The target is a polymerase beta nucleotidyltransferase domain-containing protein from Pseudomonadota.

Target sequence: MQSDKLTEMVKICQILAEFPRILFAVLVGSRADGRAKEQSDWDIAVQWRYGEEPLDRIAEHESLRNRLAHELGVIDSKIDLIDLSSVRLAMKALVAEEGRLLVANDELAWSKFLTRTWRELEDFYWERTHAA

Starting binder: SEREERFRFLVERFERREGWPAFQIALVLAERVDDPELRRRLREAWDEYSEEWFAEYGEENPEEFERIRRRLRGQ

In silico complex, binder last:
């Protein structure tokens, strides 16, 4: 059981290394917080290189999901691959606060993501406390 | 070419109903693929699944759904 989790994490990191256009990737959800069961989805958030043409981004995203599913022996729908360029604050907050960093090919991009997310959260809570 | 291989990969995933989100893949391909054979395969896959996809997407986004369909039909 413990060795199965270690093997899965090694496989994931090896697959992520095949995709040099990833700036950083973060494990989230039940697999990150220790509540996972064997049939739980794999929730992985990815920040792709900025300025990519939509065809290239979608192709890379789908290729990664397919590779992960194949290597982990699950159907593609069990890989919940999250494109951080297209999510709202709630998901950014989850990644920043509860995520488990898998790879940071661009550590500056990771650092800026955290700073911007915390700034957005601060603004969000300020507005809620002054909405009356 | 690398671009052509990406088209084939995405068309195959679309045909197998493995790509996500299917409408986004269809839109990106419909706007970019010029190869007549790949367009034919994309059209056939769309026609096969369009009723199911309409229920999931098209009822809420009828203009976008029609735009995709129009682009896939060609001339």
């Amino acid at each position: 059981m413990q060795s199965d989790k270690l093997t899965e994490m090694v496989k994931i990191c090896q697959i992520l290394a095949e995709f040099p256009r990833i700036l950083f990737a973060v494990l989230v959800g039940s697999r990150a917080d220790g509540r996972a069961k064997e049939q739980s989805d794999w929730d992985i958030a990815v920040q792709w290189r900025y300025g990519e043409e939509p065809l290239d981004r979608i192709a890379e995203h789908e290729s990664l999901r397919n590779r992960l599913a194949h290597e982990l022996g699950v159907i593609d729908s069990k890989i919940d691959l999250i494109d951080l360029s297209s999510v709202r604050l709630a998901m950014k907050a989850l990644v920043a606060e509860e995520g488990r960093l898998l790879v940071a090919n661009d550590e500056l991009a990771w650092s800026k993501f955290l700073t911007r997310t915390w700034r957005e959260l601060e603004d969000f809570y300020w507005e809620r406390t002054h909405a009356a | 070419s690398e671009r052509e291989e990406r088209f084939r990969f995405l068309v195959e995933r679309f045909e197998r109903r493995e790509g996500w989100p299917a409408f986004q893949i269809a839109l990106v391909l419909a706007e970019r693929v010029d190869d007549p054979e790949l367009r034919r395969r994309l059209r056939e896959a769309w026609d096969e699944y369009s009723e199911e996809w309409f229920a999931e997407y098209g009822e809420e986004n009828p203009e976008e759904f029609e735009r995709i369909r129009r682009r896939l039909r060609g001339q």

All structures here are computer models, and every effect on binding is predicted from them rather than measured.

## Mutant 1: G19Y

The substitution G19Y is predicted to be very harmful. G19 sits in a binder loop and only grazes target E62, and with tyrosine there the binder finds no reliable placement. The loop may need glycine's backbone freedom, or lack room for a ring. The starting design remains the baseline.

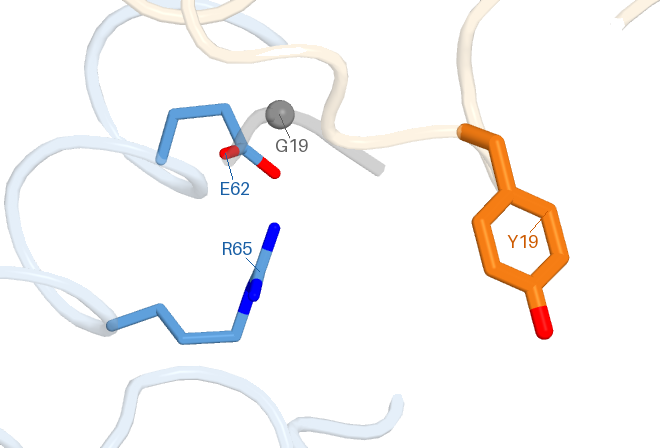
G19Y overlaid on the baseline pose near target E62 and R65, with the old side chain gray, the new one orange and target residues blue. These views use one predicted model apiece and draw its polar contacts as dashes; the discussion ignores those that don't recur across predictions.

## Mutant 2: L10I

L10I, in the binder's first helix, is also predicted to do serious harm. Leucine rests against target I58, A59 and E62, whereas the isoleucine mutant has no convincing bound structure. Both are hydrophobic, but isoleucine branches nearer the backbone, so shape probably matters here.

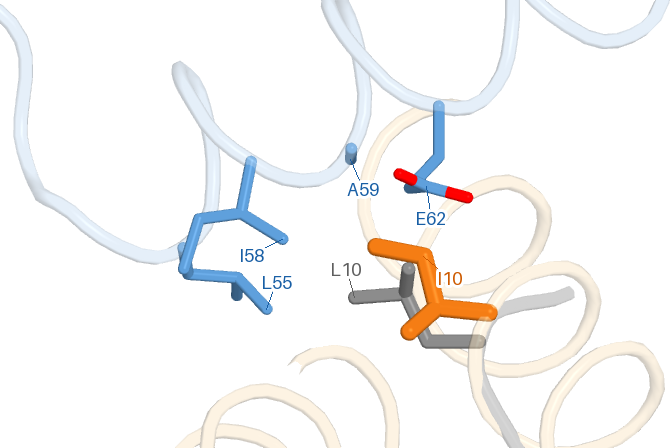
L10I overlaid on the baseline pose, with target L55, I58, A59 and E62.

## Mutant 3: F9M

The prediction for F9M, in the same helix, is strongly harmful. The phenylalanine ring lies against target E62 and S63, and with methionine the model cannot place the binder with confidence. A flexible chain may be a poor replacement for a broad, rigid face.

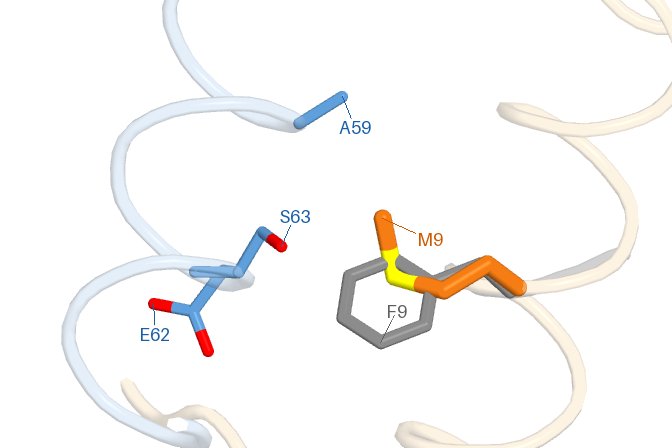
F9M overlaid on the baseline pose, with target A59, E62 and S63.

## Mutant 4: R6K

R6K is predicted to be helpful. In the first helix, arginine forms salt bridges with target D56 and E60 and leans on D56 and A59, but also lies near the positive target R21. Lysine keeps the D56 bridge and A59 contact without approaching R21, and binder I25 gains contact with target I58. Relief of repulsion plausibly outweighs the lost E60 bridge. This mutant becomes the baseline.

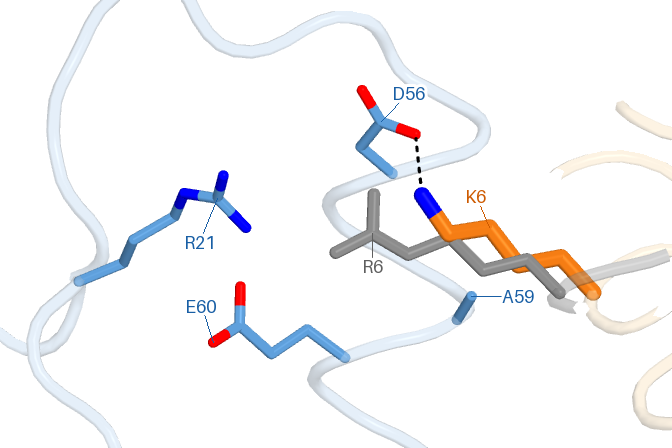
R6K with target R21, D56, A59 and E60.

## Mutant 5: R17L

Prediction makes R17L very helpful. This loop arginine has no lasting contact with the target, while leucine settles against target D76. Binder R13 gains a hydrogen bond to target N66, binder P21 meets target R65, and binder E18 no longer sits near the like-charged D76. Binder W20 loses its backbone hydrogen bond to target E62, but the loop appears better seated overall. R17L joins R6K in the baseline.

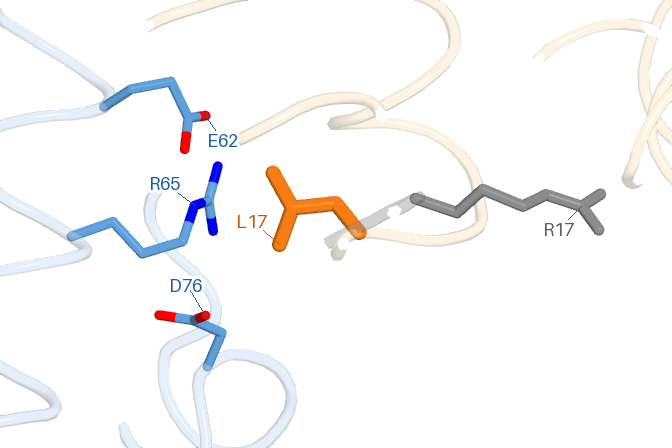
R17L with target E62, R65 and D76.

## Mutant 6: R16E

At the end of the first helix, R16E is predicted to be harmful. Arginine only brushes target N66 and D76, and glutamate brings a negative charge near D76. Binder L17 loses that aspartate, and binder R13 loses its hydrogen bond to N66. Repulsion may contribute, as may the loss of arginine itself. A new salt bridge from binder E60 to target R88 does not compensate.

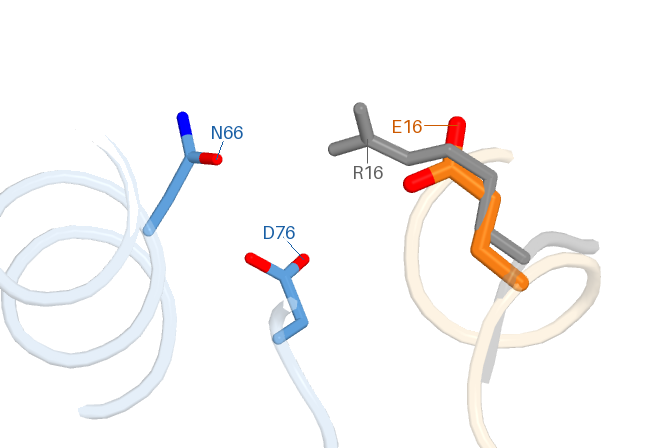
R16E with target N66 and D76.

## Mutant 7: P21K

P21K comes out as very harmful in the prediction. Proline, early in the second helix, lies against target R65. Lysine still touches R65 but sets a positive charge beside it, and gives up a rigid ring that may help shape the start of the helix. The baseline stands.

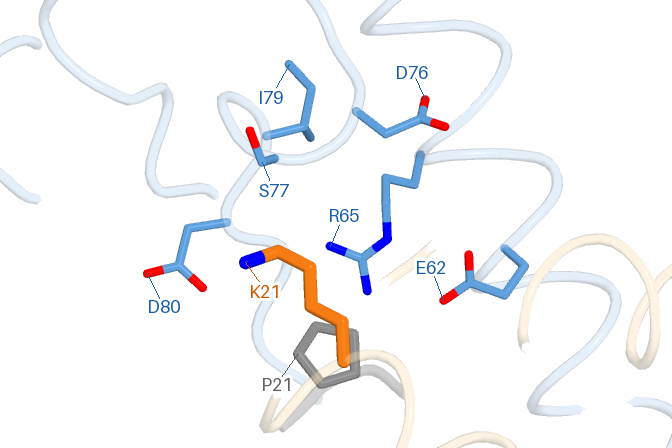
P21K with target E62, R65, D76, S77, I79 and D80.

## Mutant 8: P21Y

Severe harm is likewise predicted for P21Y. Where proline meets target R65, tyrosine leaves the binder without a dependable placement. Since tyrosine is uncharged, the position seems to need proline's compactness or rigidity, beyond simply avoiding positive charge.

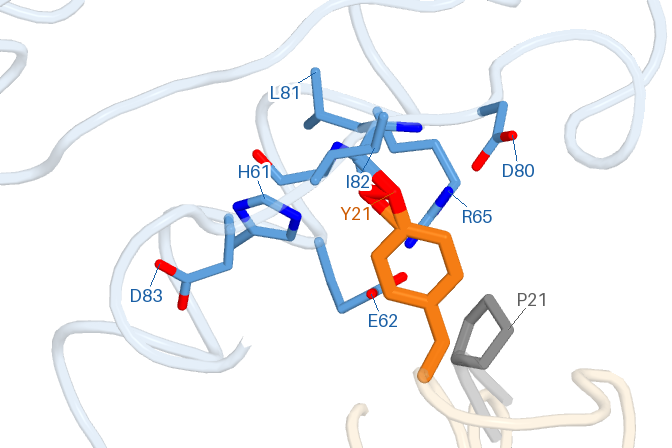
P21Y with target H61, E62, R65, D80, L81, I82 and D83.

## Mutant 9: R16Q

R16Q is predicted to be highly harmful. Arginine's light touch on target N66 and D76 gives way to no persistent contact. Contacts shift elsewhere too: binder L10 gains target L55 while binder F7 loses it, and binder R32 leaves target E53 and P54. Neutral glutamine fares poorly as well as glutamate, so arginine may supply a useful positive charge near D76, though its sparse contacts do not explain so large an effect.

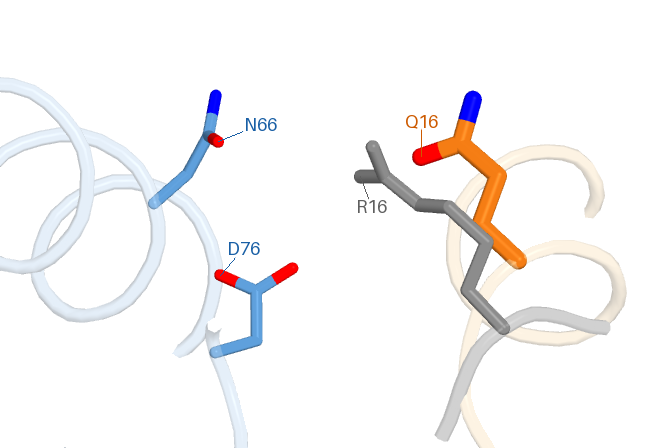
R16Q with target N66 and D76.

## Mutant 10: K6R

The reversal K6R is predicted to be very harmful. Arginine retains lysine's salt bridge to target D56 and contact with A59, but again comes close to target R21. Binder R3 and F7 both lose target L55, although binder L10 and R32 gain it. This supports the inference that the shorter lysine avoids repulsion, and K6 stays.

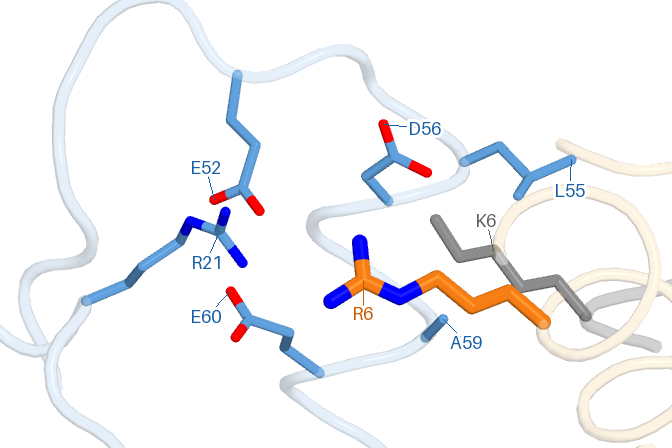
K6R with target R21, E52, L55, D56, A59 and E60.

## Mutant 11: F9K

For F9K, the predicted effect is severely harmful. The ring's contact with target E62 and S63 is replaced by no trustworthy bound structure. Lysine could in principle pair with E62, but like methionine it lacks the flat surface that seems to count here.

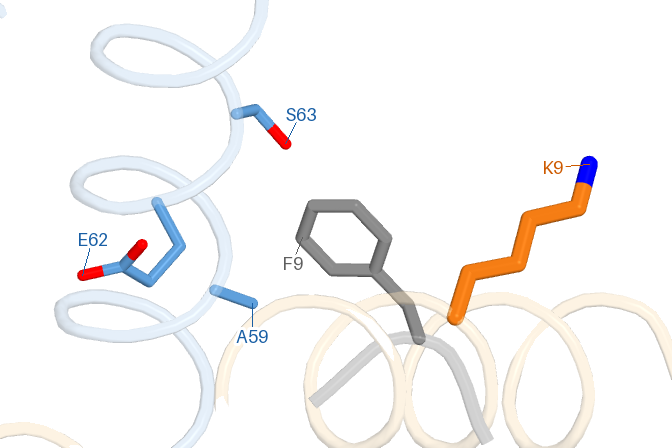
F9K overlaid on the baseline pose, with target A59, E62 and S63.

## Mutant 12: R13T

R13T is predicted to be deeply harmful. From the first helix, arginine bridges to target E62 and D76 and hydrogen bonds to N66, despite lying near R65. With threonine the binder adopts a different pose, in which this residue merely skims target S111. A short, neutral side chain presumably cannot anchor the acidic patch.

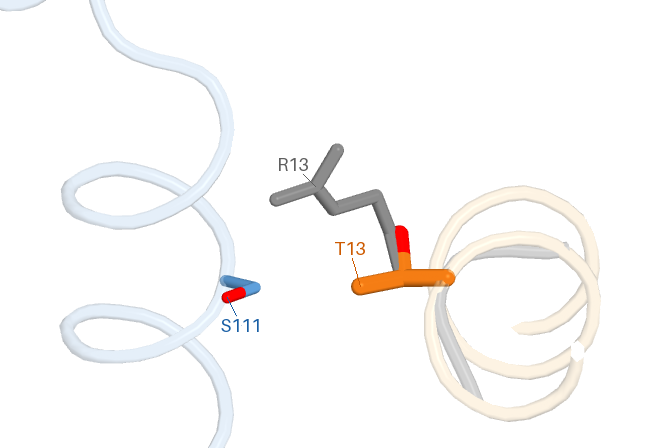
R13T with target S111, the baseline binder overlaid on the new pose.

## Mutant 13: R3M

Near the start of the first helix, R3M is predicted to be very harmful. Arginine and methionine both rest on target L55. Binder F7 loses L55 as binder L10 gains it, and binder R32 loses target P54, but these shifts do not clearly account for the size of the effect.

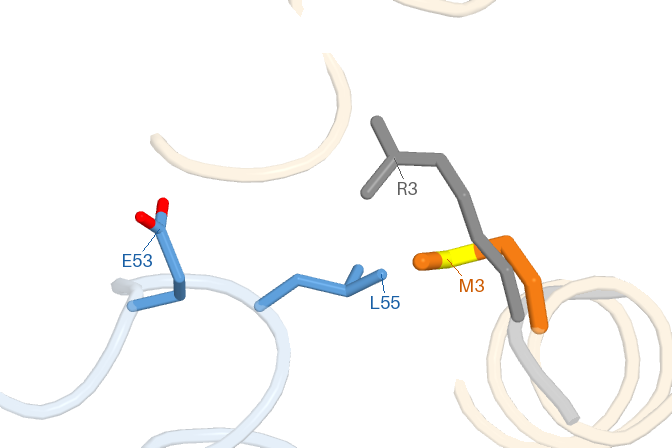
R3M with target E53 and L55.

## Mutant 14: P21S

The model predicts that P21S is harmful. Serine trades proline's packing against target R65 for a hydrogen bond to it. Being small and uncharged may explain why it costs less than lysine or tyrosine, yet proline's ring still appears to suit the site better.

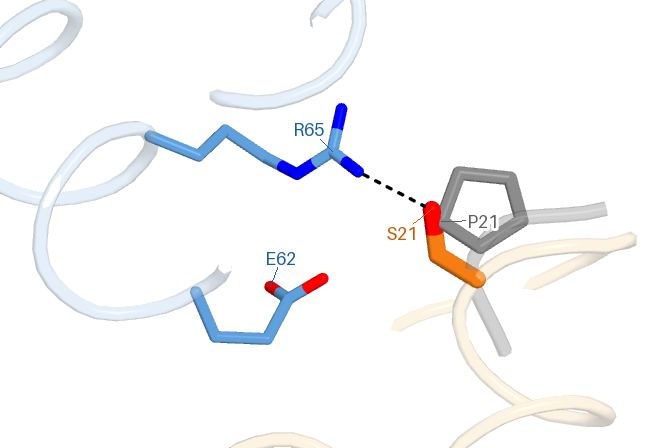
P21S with target E62 and R65.

## Mutant 15: F54R

F54R, in the binder's third helix, is predicted to be helpful. Neither side chain makes sustained contact with the target, and binder R32 even loses its salt bridge to target E53 and its packing on P54. The contacts do not explain the gain, which might come from the binder's own fold or charge. F54R is carried into the baseline.

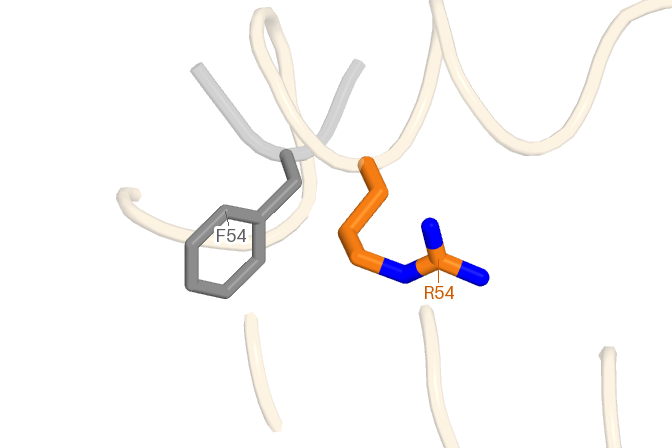
F54R, with no target residue close enough to draw.

## Mutant 16: R32Y

Harm is predicted from R32Y. This loop arginine now only grazes target P54 and L55. Tyrosine rests on L55, as does binder L10, but binder F7 loses its contact there. The ring may simply displace existing packing, and R32 is kept.

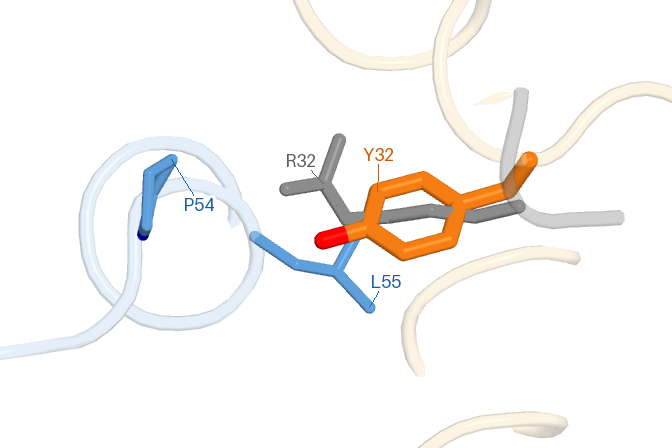
R32Y with target P54 and L55.

## Mutant 17: F9L

F9L is predicted to be strongly harmful. Phenylalanine covers target E62 and S63, while leucine hardly reaches A59 and S63. Binder L17 also loses target D76, and binder P21 loses R65. As with methionine and lysine, the likely problem is the missing aromatic face.

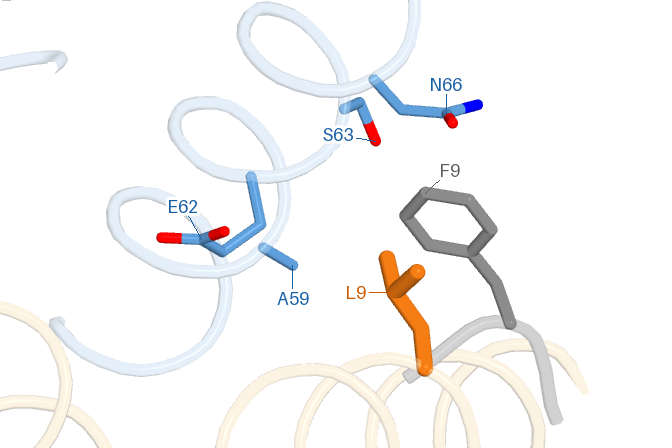
F9L with target A59, E62, S63 and N66.

## What this target wants

The best design combines R6K, R17L and F54R. It has a confidently modelled interface and is predicted to be much better than the start.

Final binder: SEREEKFRFLVERFERLEGWPAFQIALVLAERVDDPELRRRLREAWDEYSEEWRAEYGEENPEEFERIRRRLRGQ

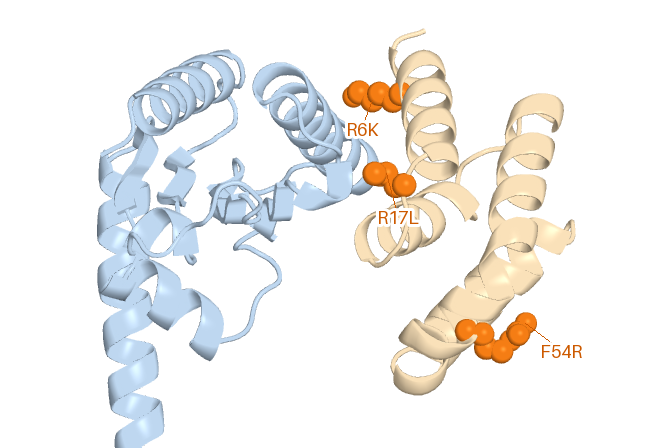
The final complex, with the target pale blue, the binder pale orange and side chains that differ from the start as orange spheres.

The predictions favor a binder that covers the target's helical surface from L55 to N66 and reaches D76. Binder R3, F7, L10, I25 and V28 together cover target L55, I58 and A59, mostly with hydrophobic side chains. Shape appears important: position 10 prefers leucine to isoleucine, and position 9 prefers phenylalanine over target E62 and S63 to every replacement tried.

Charges are favored in specific places. Binder K6 pairs with target D56 while staying clear of R21, and binder R13 ties together target E62, N66 and D76. Around the first loop, the models prefer arginine at 16, leucine at 17 against target D76, glycine at 19 and proline at 21 against target R65. Arginine is also preferred at 3, 32 and 54, for less clear reasons.

The predictions argue against like charges near target R21, R65 or D76, bulky rings at binder positions 19 and 21, and substitutions that pull binder F7 off target L55. A new contact alone, as with P21S or R32Y, does not ensure better predicted binding.